Researcher: The target is a DUF1722 domain-containing protein from Enterococcus, with the sequence: MPVDESLKVFQLSWAYHKYWVMLHSQQAYEEIRHLAKGNKWNLEKQRRYEAILMECQQVRPTRGSIINTALHIWGYFKKEATIEEKKEFFALLEPQEIELNKVLDKLEKLSSKYKNRYLIDSKIFEKNSR

The starting minibinder is: QELTEVSEEMRLFFLRLMRRYRKSFSEKQIEAFKAAFESGDGAAFYKALIEIAKILMAELAPELQKALNDDDDDDQ

This is the structural model for those sequences.
């Protein structure tokens, strides 16, 4: 198979994993972005990508990574969200110990309400994801 | 070099996407992709993933392109 067509499989995989990776490790997120640069995908890159995903699973989210990731996802809704939705979302980020499940539940509801077809299927919203 | 290694997680993800966006696929296509997934043949499986990805990329282009072009360095 042409190696360049495997890039599309990676791109969908990356769209699925992106915010889950960002939540767990900014370093892993940046490394995968670097790996994805260019028009080439091959077995070596695929193996490195999968290794990064496995390593990322060992890293716990921090307050900073939660806020960063939440703001990135919020960006999809900020032009359409109501004033009340904005207030509710940002209130979830104020505590020193952020309740991650509440943040993700709110963002998942917004994804459903505003019909973002790829976010609804994102790994970060799966209840069993780590 | 042949790409034949995909995780069970990815297999389930693609099956879920096919189900959700079933109208973007013909019944003949869905049958062929499921047969490839059930074959145990990694090359057939990966070839099916490529075809599914092509269809999904065309169907979801605006939303997917935004996700793939998300930059930490730029204000979004």
């Amino acid at each position: 198979m042409p190696v360049d067509e495997s890039l599309k499989v990676f791109q969908l995989s990356w769209a699925y994993h992106k915010y889950w990776v960002m939540l767990h490790s900014q370093q892993a997120y940046e490394e995968i972005r670097h790996l994805a640069k260019g028009n080439k995908w091959n077995l070596e890159k695929q193996r490195r990508y999968e290794a990064i995903l496995m390593e990322c699973q060992q890293v716990r989210p921090t307050r900073g990574s939660i806020i960063n990731t939440a703001l990135h996802i919020w960006g999809y809704f900020k032009k359409e969200a109501t004033i009340e939705e904005k207030k509710e979302f940002f209130a979830l980020l104020e505590p020193q110990e952020i309740e991650l499940n509440k943040v993700l539940d709110k963002l998942e509801k917004l994804s459903s309400k505003y019909k973002n077809r790829y976010l609804i299927d994102s790994k970060i919203f799966e209840k069993n994801s780590r | 070099q042949e790409l034949t290694e995909v995780s069970e997680e990815m297999r389930l993800f693609f099956l879920r996407l096919m189900r959700r966006y079933r109208k973007s696929f013909s019944e003949k296509q869905i049958e062929a992709f499921k047969a490839a997934f059930e074959s145990g043949d990694g090359a057939a499986f990966y070839k099916a993933l490529i075809e599914i990805a092509k269809i999904l990329m065309a169907e979801l282009a605006p939303e997917l392109q935004k996700a793939l072009n998300d930059d930490d360095d730029d204000d979004q």

Modeller: Every structure and binding verdict here is a computed prediction, not a measurement.

Researcher: Binder Leu68, in helix 4, rests against target Gln11. Does Leu68Ile leave the target bound more firmly than the starting design does?

Modeller: No, about as firmly, by prediction. Isoleucine, similar in size and equally nonpolar, keeps that contact, although the binder shifts and trades contacts elsewhere. The starting design remains the template for further changes.

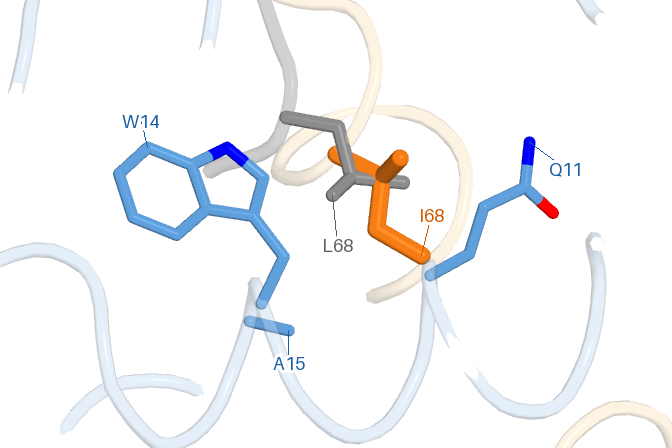
Leu68Ile near target Gln11, Trp14 and Ala15, with the old side chain gray, the new one orange and target residues blue. Each close-up shows one of several predicted models, with close polar atoms joined by dashes; the text goes by what most predictions agree on, which may be fewer bonds.

Researcher: Binder Tyr21, in a loop, lies against target Arg117. Explain what Tyr21His does.

Modeller: It leaves predicted binding essentially unchanged, so the template stays. The smaller histidine only grazes Arg117, suggesting that this contact contributes little.

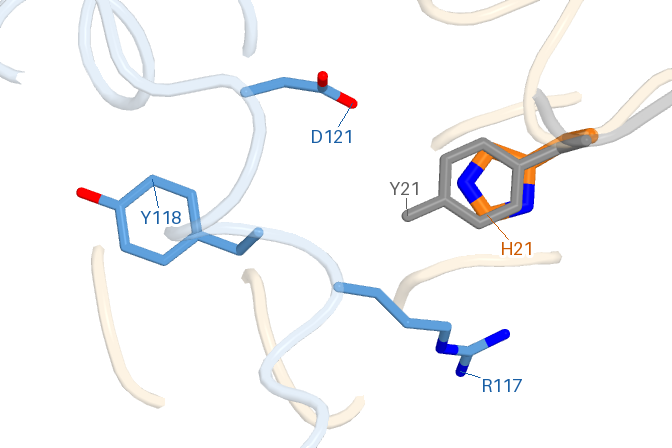
Tyr21His near target Arg117, Tyr118 and Asp121.

Researcher: Binder Glu2 has no stable partner, Met10 in helix 1 touches target Ser13, and Ala67 meets target Tyr118 and hydrogen-bonds through its backbone to Lys18. What is expected of Glu2Lys/Met10Trp/Ala67Ser?

Modeller: Likely impaired binding relative to the template. Lysine reaches target Met54, tryptophan spreads over Val9, Ser13, Gln46 and Tyr49, and serine adds hydrogen bonds. However, binder Leu64 leaves target Leu12, and binder Asp70 loses its salt bridge to Lys18. Those losses may outweigh the gains, but no single change can be blamed.

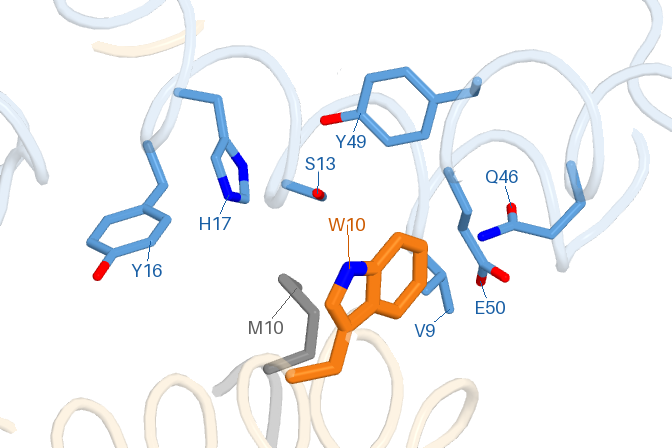
Met10Trp amid target Val9, Ser13, Gln46 and Tyr49.

Researcher: Binder Arg16 forms salt bridges with target Asp121 and Glu126, Ile50 in helix 3 contacts target Glu5 and Val9, and Leu68 touches Gln11. What consequence does Arg16Ala/Ile50Gly/Leu68Ile have?

Modeller: Predicted binding becomes stronger, and this becomes the template. Ala16 sits against target Tyr16, Gly50 hardly reaches the target, and Ile68 adds Ala15 to its contacts. The binder shifts, bringing its Glu9 against target Leu53. Trimming two large side chains may allow a better fit. Leu68Ile alone made no real difference, but the shares of the three remain unknown.

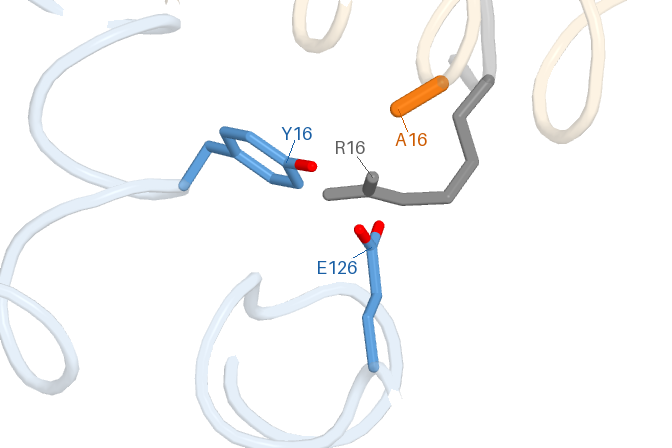
Arg16Ala near target Tyr16 and Glu126, with the old binder laid onto the new pose.

Researcher: With binder Glu9 in helix 1 now against target Leu53, how does Glu9Asp look?

Modeller: Unremarkable, with predicted binding about the same, so we keep the template. Aspartate retains Leu53 and adds a salt bridge to target Lys123. The cost of taking water away from charged groups may offset that attraction.

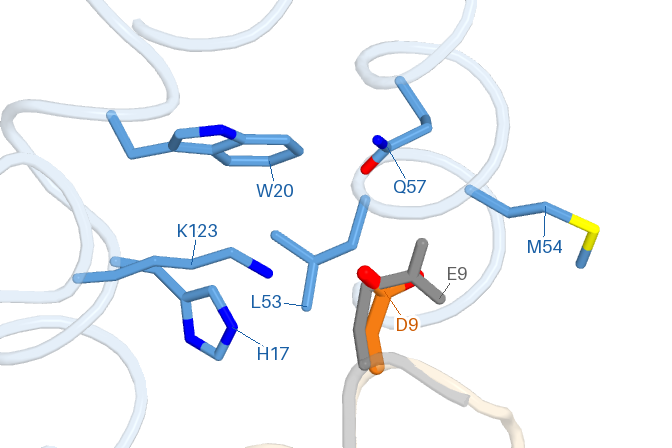
Glu9Asp near target Leu53, Met54 and Lys123.

Researcher: Binder Glu2 brushes target Leu43 and Arg47, Ser7 hydrogen-bonds to target Glu50, and Glu9 touches Leu53. Does Glu2Asn/Ser7Glu/Glu9Ile hold the target more firmly?

Modeller: No, far less firmly by prediction. No reliable arrangement of the complex emerges, so there are no new contacts to read. Replacing a hydrogen-bond donor with an acid beside target Glu50 could cause repulsion, but the changes aren't separated here.

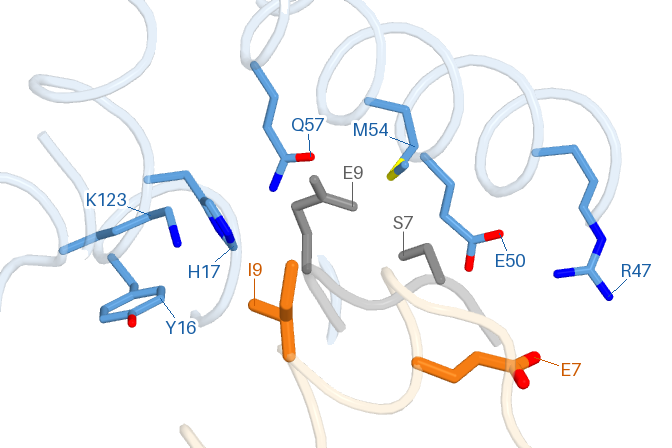
Glu9Ile and Ser7Glu near target Arg47, Glu50, Met54 and Gln57.

Researcher: Explain what Glu9Ile does alone, replacing the binder acid that touches target Leu53.

Modeller: It enhances predicted binding and joins the template. Isoleucine nestles against target Leu53, Met54 and Gln57, a largely nonpolar patch that probably suits it better than either acid. The previous step's loss therefore seems to involve Glu2Asn, Ser7Glu or both.

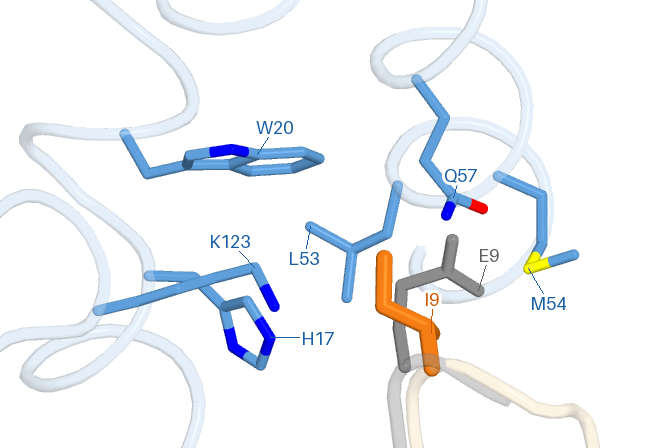
Glu9Ile beside target Leu53, Met54 and Gln57.

Researcher: Binder Asp70, in helix 4, hydrogen-bonds to target Tyr76. What outcome is expected for Asp70Ile?

Modeller: Likely much impaired relative to the template. Isoleucine cannot make that side-chain bond and lies instead against target Trp14, Arg33 and Ala36. Binder Ile9 also loses target Leu53 and Gln57, so a new nonpolar contact may be pulling the binder away from a better fit.

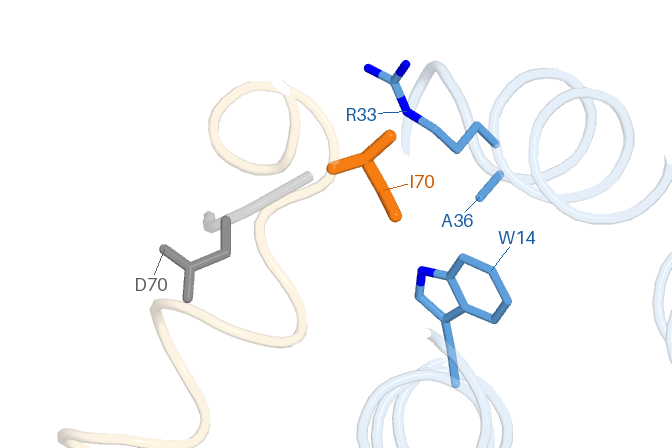
Asp70Ile near target Trp14, Arg33 and Ala36, with the old binder laid onto the new pose.

Researcher: Binder Ile9 covers target Leu53, Met54 and Gln57, Met10 touches Glu50, and Arg20 makes a salt bridge with Asp121. What follows from Ile9Phe/Met10Leu/Arg20Tyr?

Modeller: Predicted binding becomes far weaker, and the binder finds no dependable placement. A ring may crowd position 9, and tyrosine cannot supply the positive charge, but either explanation is a guess with three simultaneous changes.

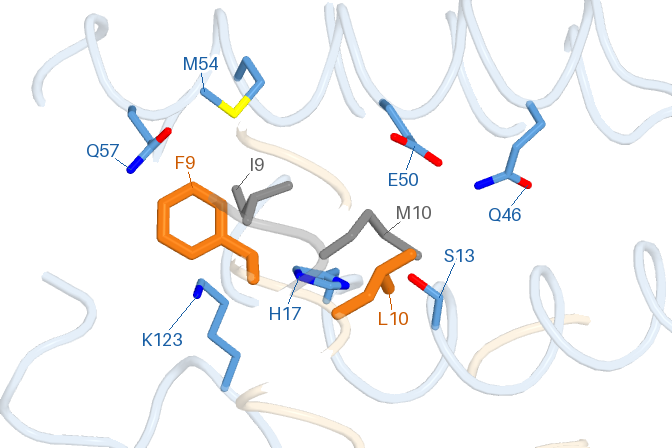
Ile9Phe and Met10Leu near target Ser13, Glu50, Met54 and Gln57, with the variant laid onto the template's pose.

Researcher: Binder Leu17, in helix 1, contacts target Leu12. How does Leu17Tyr look?

Modeller: Very poor; predicted binding deteriorates sharply. Tyrosine keeps Leu12 and adds target Tyr16, but binder Arg19 loses its salt bridge to Glu126, and binder Lys54 and Met57 lose target Glu5 and Gln11. The larger ring may wedge the surfaces apart.

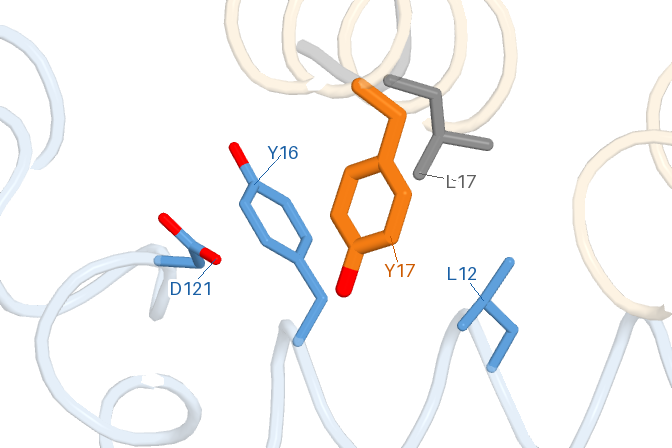
Leu17Tyr near target Leu12, Tyr16 and Asp121.

Researcher: Binder Val6, early in helix 1, has no lasting target contact. Does Val6Ala give a firmer hold?

Modeller: Yes, the predicted hold is firmer, and this becomes the template. The binder shifts, placing alanine against target Glu50 and Met54, while binder Glu5, Met10 and Phe14 gain target Met54, Ser13 and Val9, respectively. Some other contacts go. Alanine is smaller and favors helices more than valine, which may let this helix settle closer.

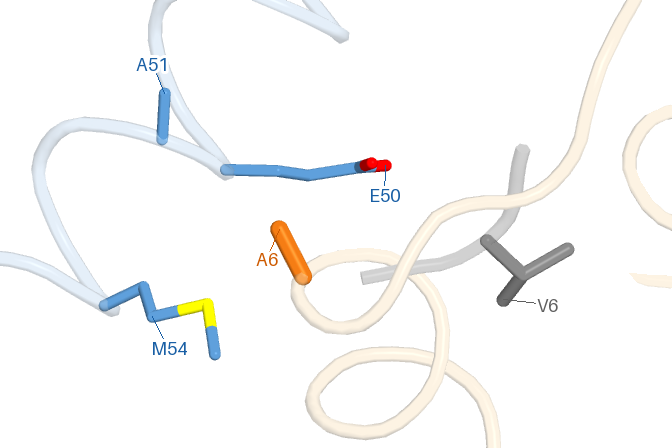
Val6Ala beside target Glu50, Ala51 and Met54, with the old binder laid onto the new pose.

Researcher: The binder's own Leu12, in helix 1, makes no regular contact with the target. Explain what Leu12Glu does.

Modeller: It leaves predicted binding about the same, and the template stands. Glutamate finds no partner either, so this position probably tolerates charge because it lies outside the interface.

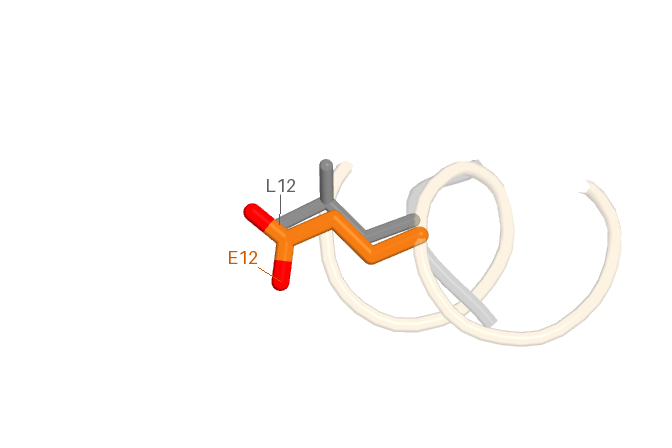
Leu12Glu, with no target residue close enough to draw.

Researcher: Binder Ala44 and Glu59 in helix 3, and Gln65 in helix 4, also lack stable target partners. What is expected of Ala44Lys/Glu59Lys/Gln65Leu?

Modeller: Likely impaired binding relative to the template. Neither lysine engages, and Leu65 only skims target Gln11. Binder Leu64 and Ile68 both lose target Tyr118, with Leu64 moving to target Leu12 and Ala15. That rearrangement may be the cost, though which change causes it is unclear.

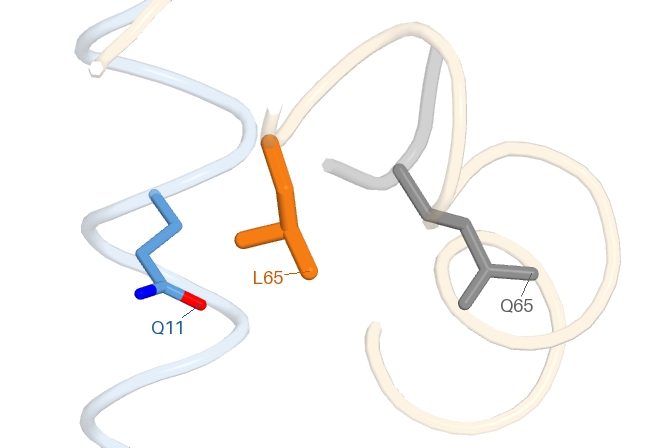
Gln65Leu near target Gln11, with the old binder laid onto the new pose.

Researcher: Binder Tyr46, in helix 3, lies among target Met1, Leu43, Gln46, Arg47 and Glu50, hydrogen-bonding to the last two. What consequence does Tyr46Arg have?

Modeller: Predicted binding becomes far weaker. Arginine makes only glancing contact with target Leu43 and Gln46, and binder Gln1 and Glu2 lose their holds on Leu43 and Arg47. A flexible, charged chain apparently cannot replace the ring and its hydroxyl.

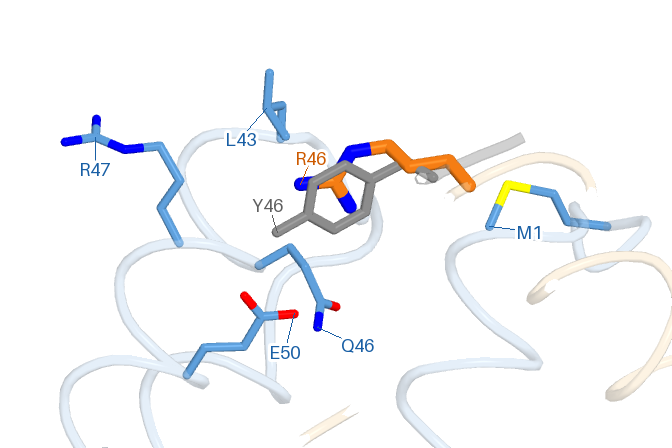
Tyr46Arg among target Met1, Leu43, Gln46, Arg47 and Glu50.

Researcher: How does Tyr46Phe look, keeping that ring but removing the hydroxyl near target Arg47 and Glu50?

Modeller: Very poor; predicted binding deteriorates greatly, with no trustworthy bound arrangement. Since only the hydroxyl differs, its hydrogen bonds are probably central to positioning the binder.

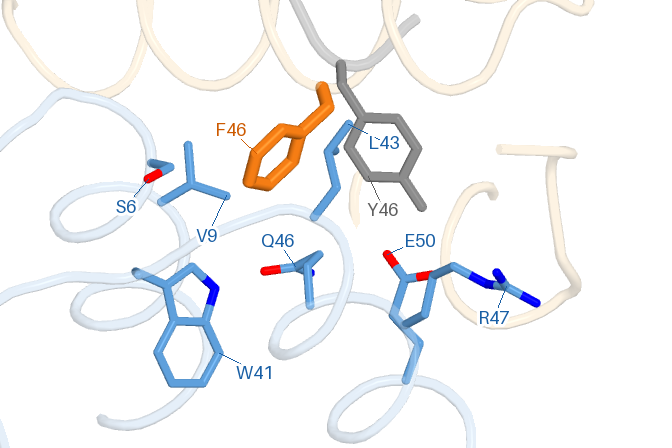
Tyr46Phe near target Leu43, Gln46, Arg47 and Glu50.

Researcher: Binder Glu5 touches target Met54, Ser7 grazes Arg47 and Glu50, and Tyr46 hydrogen-bonds to both. Does Glu5Pro/Ser7Glu/Tyr46Arg bind more firmly than the template?

Modeller: No, much less firmly in the prediction. Pro5 keeps Met54, and Glu7 just brushes Glu50. Arg46 forms a salt bridge with Glu50 but sits near the like charge of target Arg47. Tyr46Arg alone caused a large loss, so it could account for this one without the other changes.

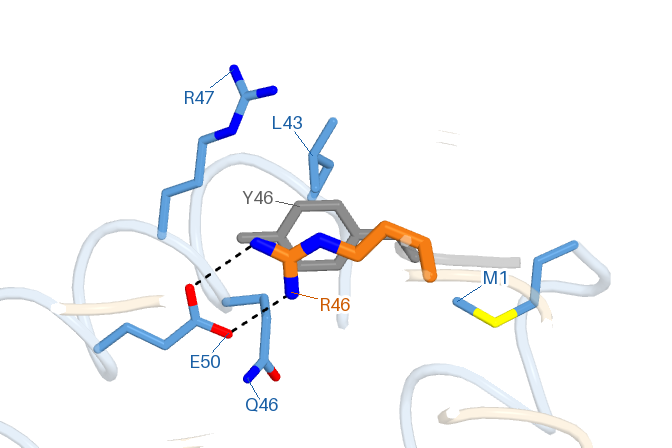
Tyr46Arg near target Leu43, Arg47 and Glu50.

Researcher: Binder Arg20, in helix 1, rests on target Asp121 and forms a salt bridge with it. Explain what Arg20Lys does.

Modeller: It leaves predicted binding essentially unchanged, so arginine stays. Lysine preserves the salt bridge with less surface contact, suggesting that either positive side chain serves.

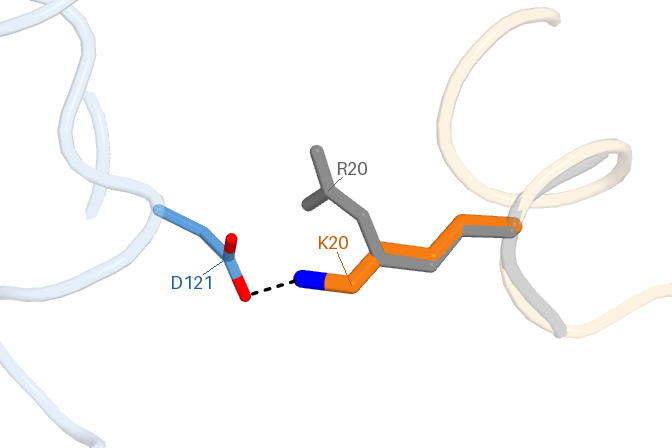
Arg20Lys beside target Asp121.

Researcher: Binder Thr4, in the opening loop, lightly touches target Arg47. What is the expected outcome of Thr4Lys?

Modeller: Likely impaired binding relative to the template. Lysine finds no stable partner, binder Gln1 leaves target Leu43, and binder Glu2 loses its backbone hydrogen bond to Arg47. A positive charge near that arginine may push the loop away.

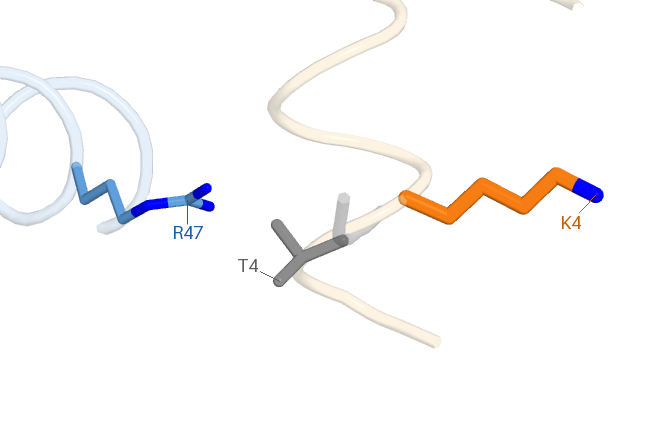
Thr4Lys near target Arg47.

Researcher: Binder Ala53 sits against target Lys8 and Val9, Leu64 against Arg117 and Tyr118, and Asp71 grazes Trp14, Lys18 and Tyr118. What consequence does Ala53Lys/Leu64Phe/Asp71Leu have?

Modeller: Predicted binding becomes far weaker. Lys53 lies against target Lys8 and Leu12, Phe64 moves to target Leu12, and Leu71 meets Trp14. The binder shifts, and its Glu2, Glu5 and Met10 lose contacts. Crowding or like-charge repulsion at position 53 is plausible, but that change isn't isolated.

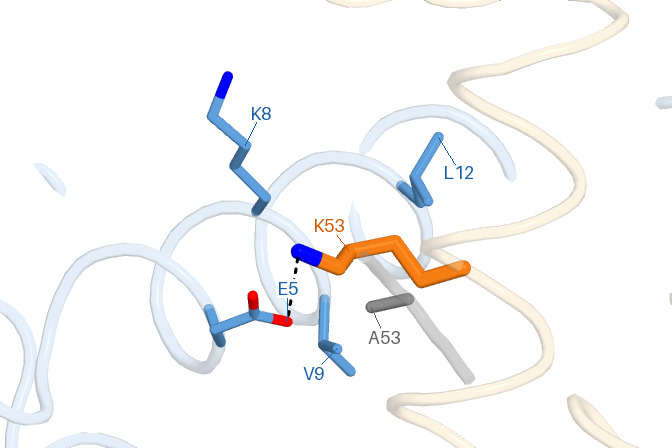
Ala53Lys near target Glu5, Lys8, Val9 and Leu12.

Researcher: Which design comes out best, and what does this target want?

Modeller: The best carries Val6Ala/Glu9Ile/Arg16Ala/Ile50Gly/Leu68Ile and is predicted to bind far better than the start, with a confidently modelled interface. Its sequence is: QELTEASEIMRLFFLALMRRYRKSFSEKQIEAFKAAFESGDGAAFYKALGEIAKILMAELAPELQKAINDDDDDDQ

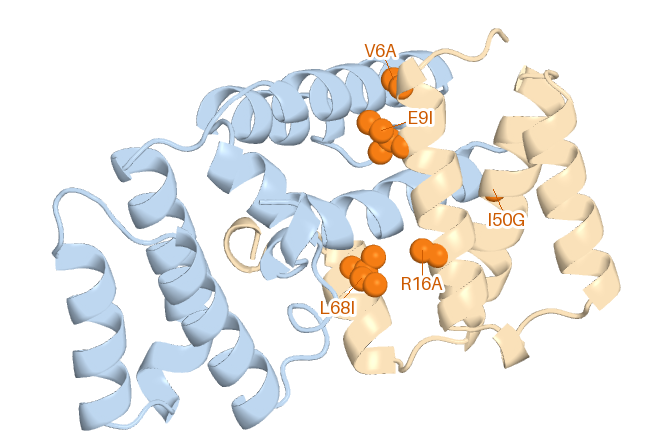
The final complex, with the target pale blue, the binder pale orange and side chains that differ from the start as orange spheres.

Modeller: The predictions favor tyrosine at binder position 46, with its ring against target Leu43 and Gln46 and its hydroxyl bonding to Arg47 and Glu50. They favor small alanine at 6 and nonpolar isoleucine at 9, facing the target helix that bears Glu50, Leu53 and Met54. Arginine or lysine at 20 pairs with target Asp121. Small residues at 16 and 50 are favored as part of a combined change.

Nonpolar side chains carry much of the remaining modelled interface: binder Met10, Phe13, Phe14, Leu49, Ala53 and Met57 cover the target helix from Lys8 to Tyr16, while binder Leu64, Ala67 and Ile68 gather around target Tyr118.

The predictions argue against replacing binder Tyr46, and against tyrosine at 17, isoleucine at 70 or lysine at 4. A new contact is worth having only if the rest of the binder stays well seated.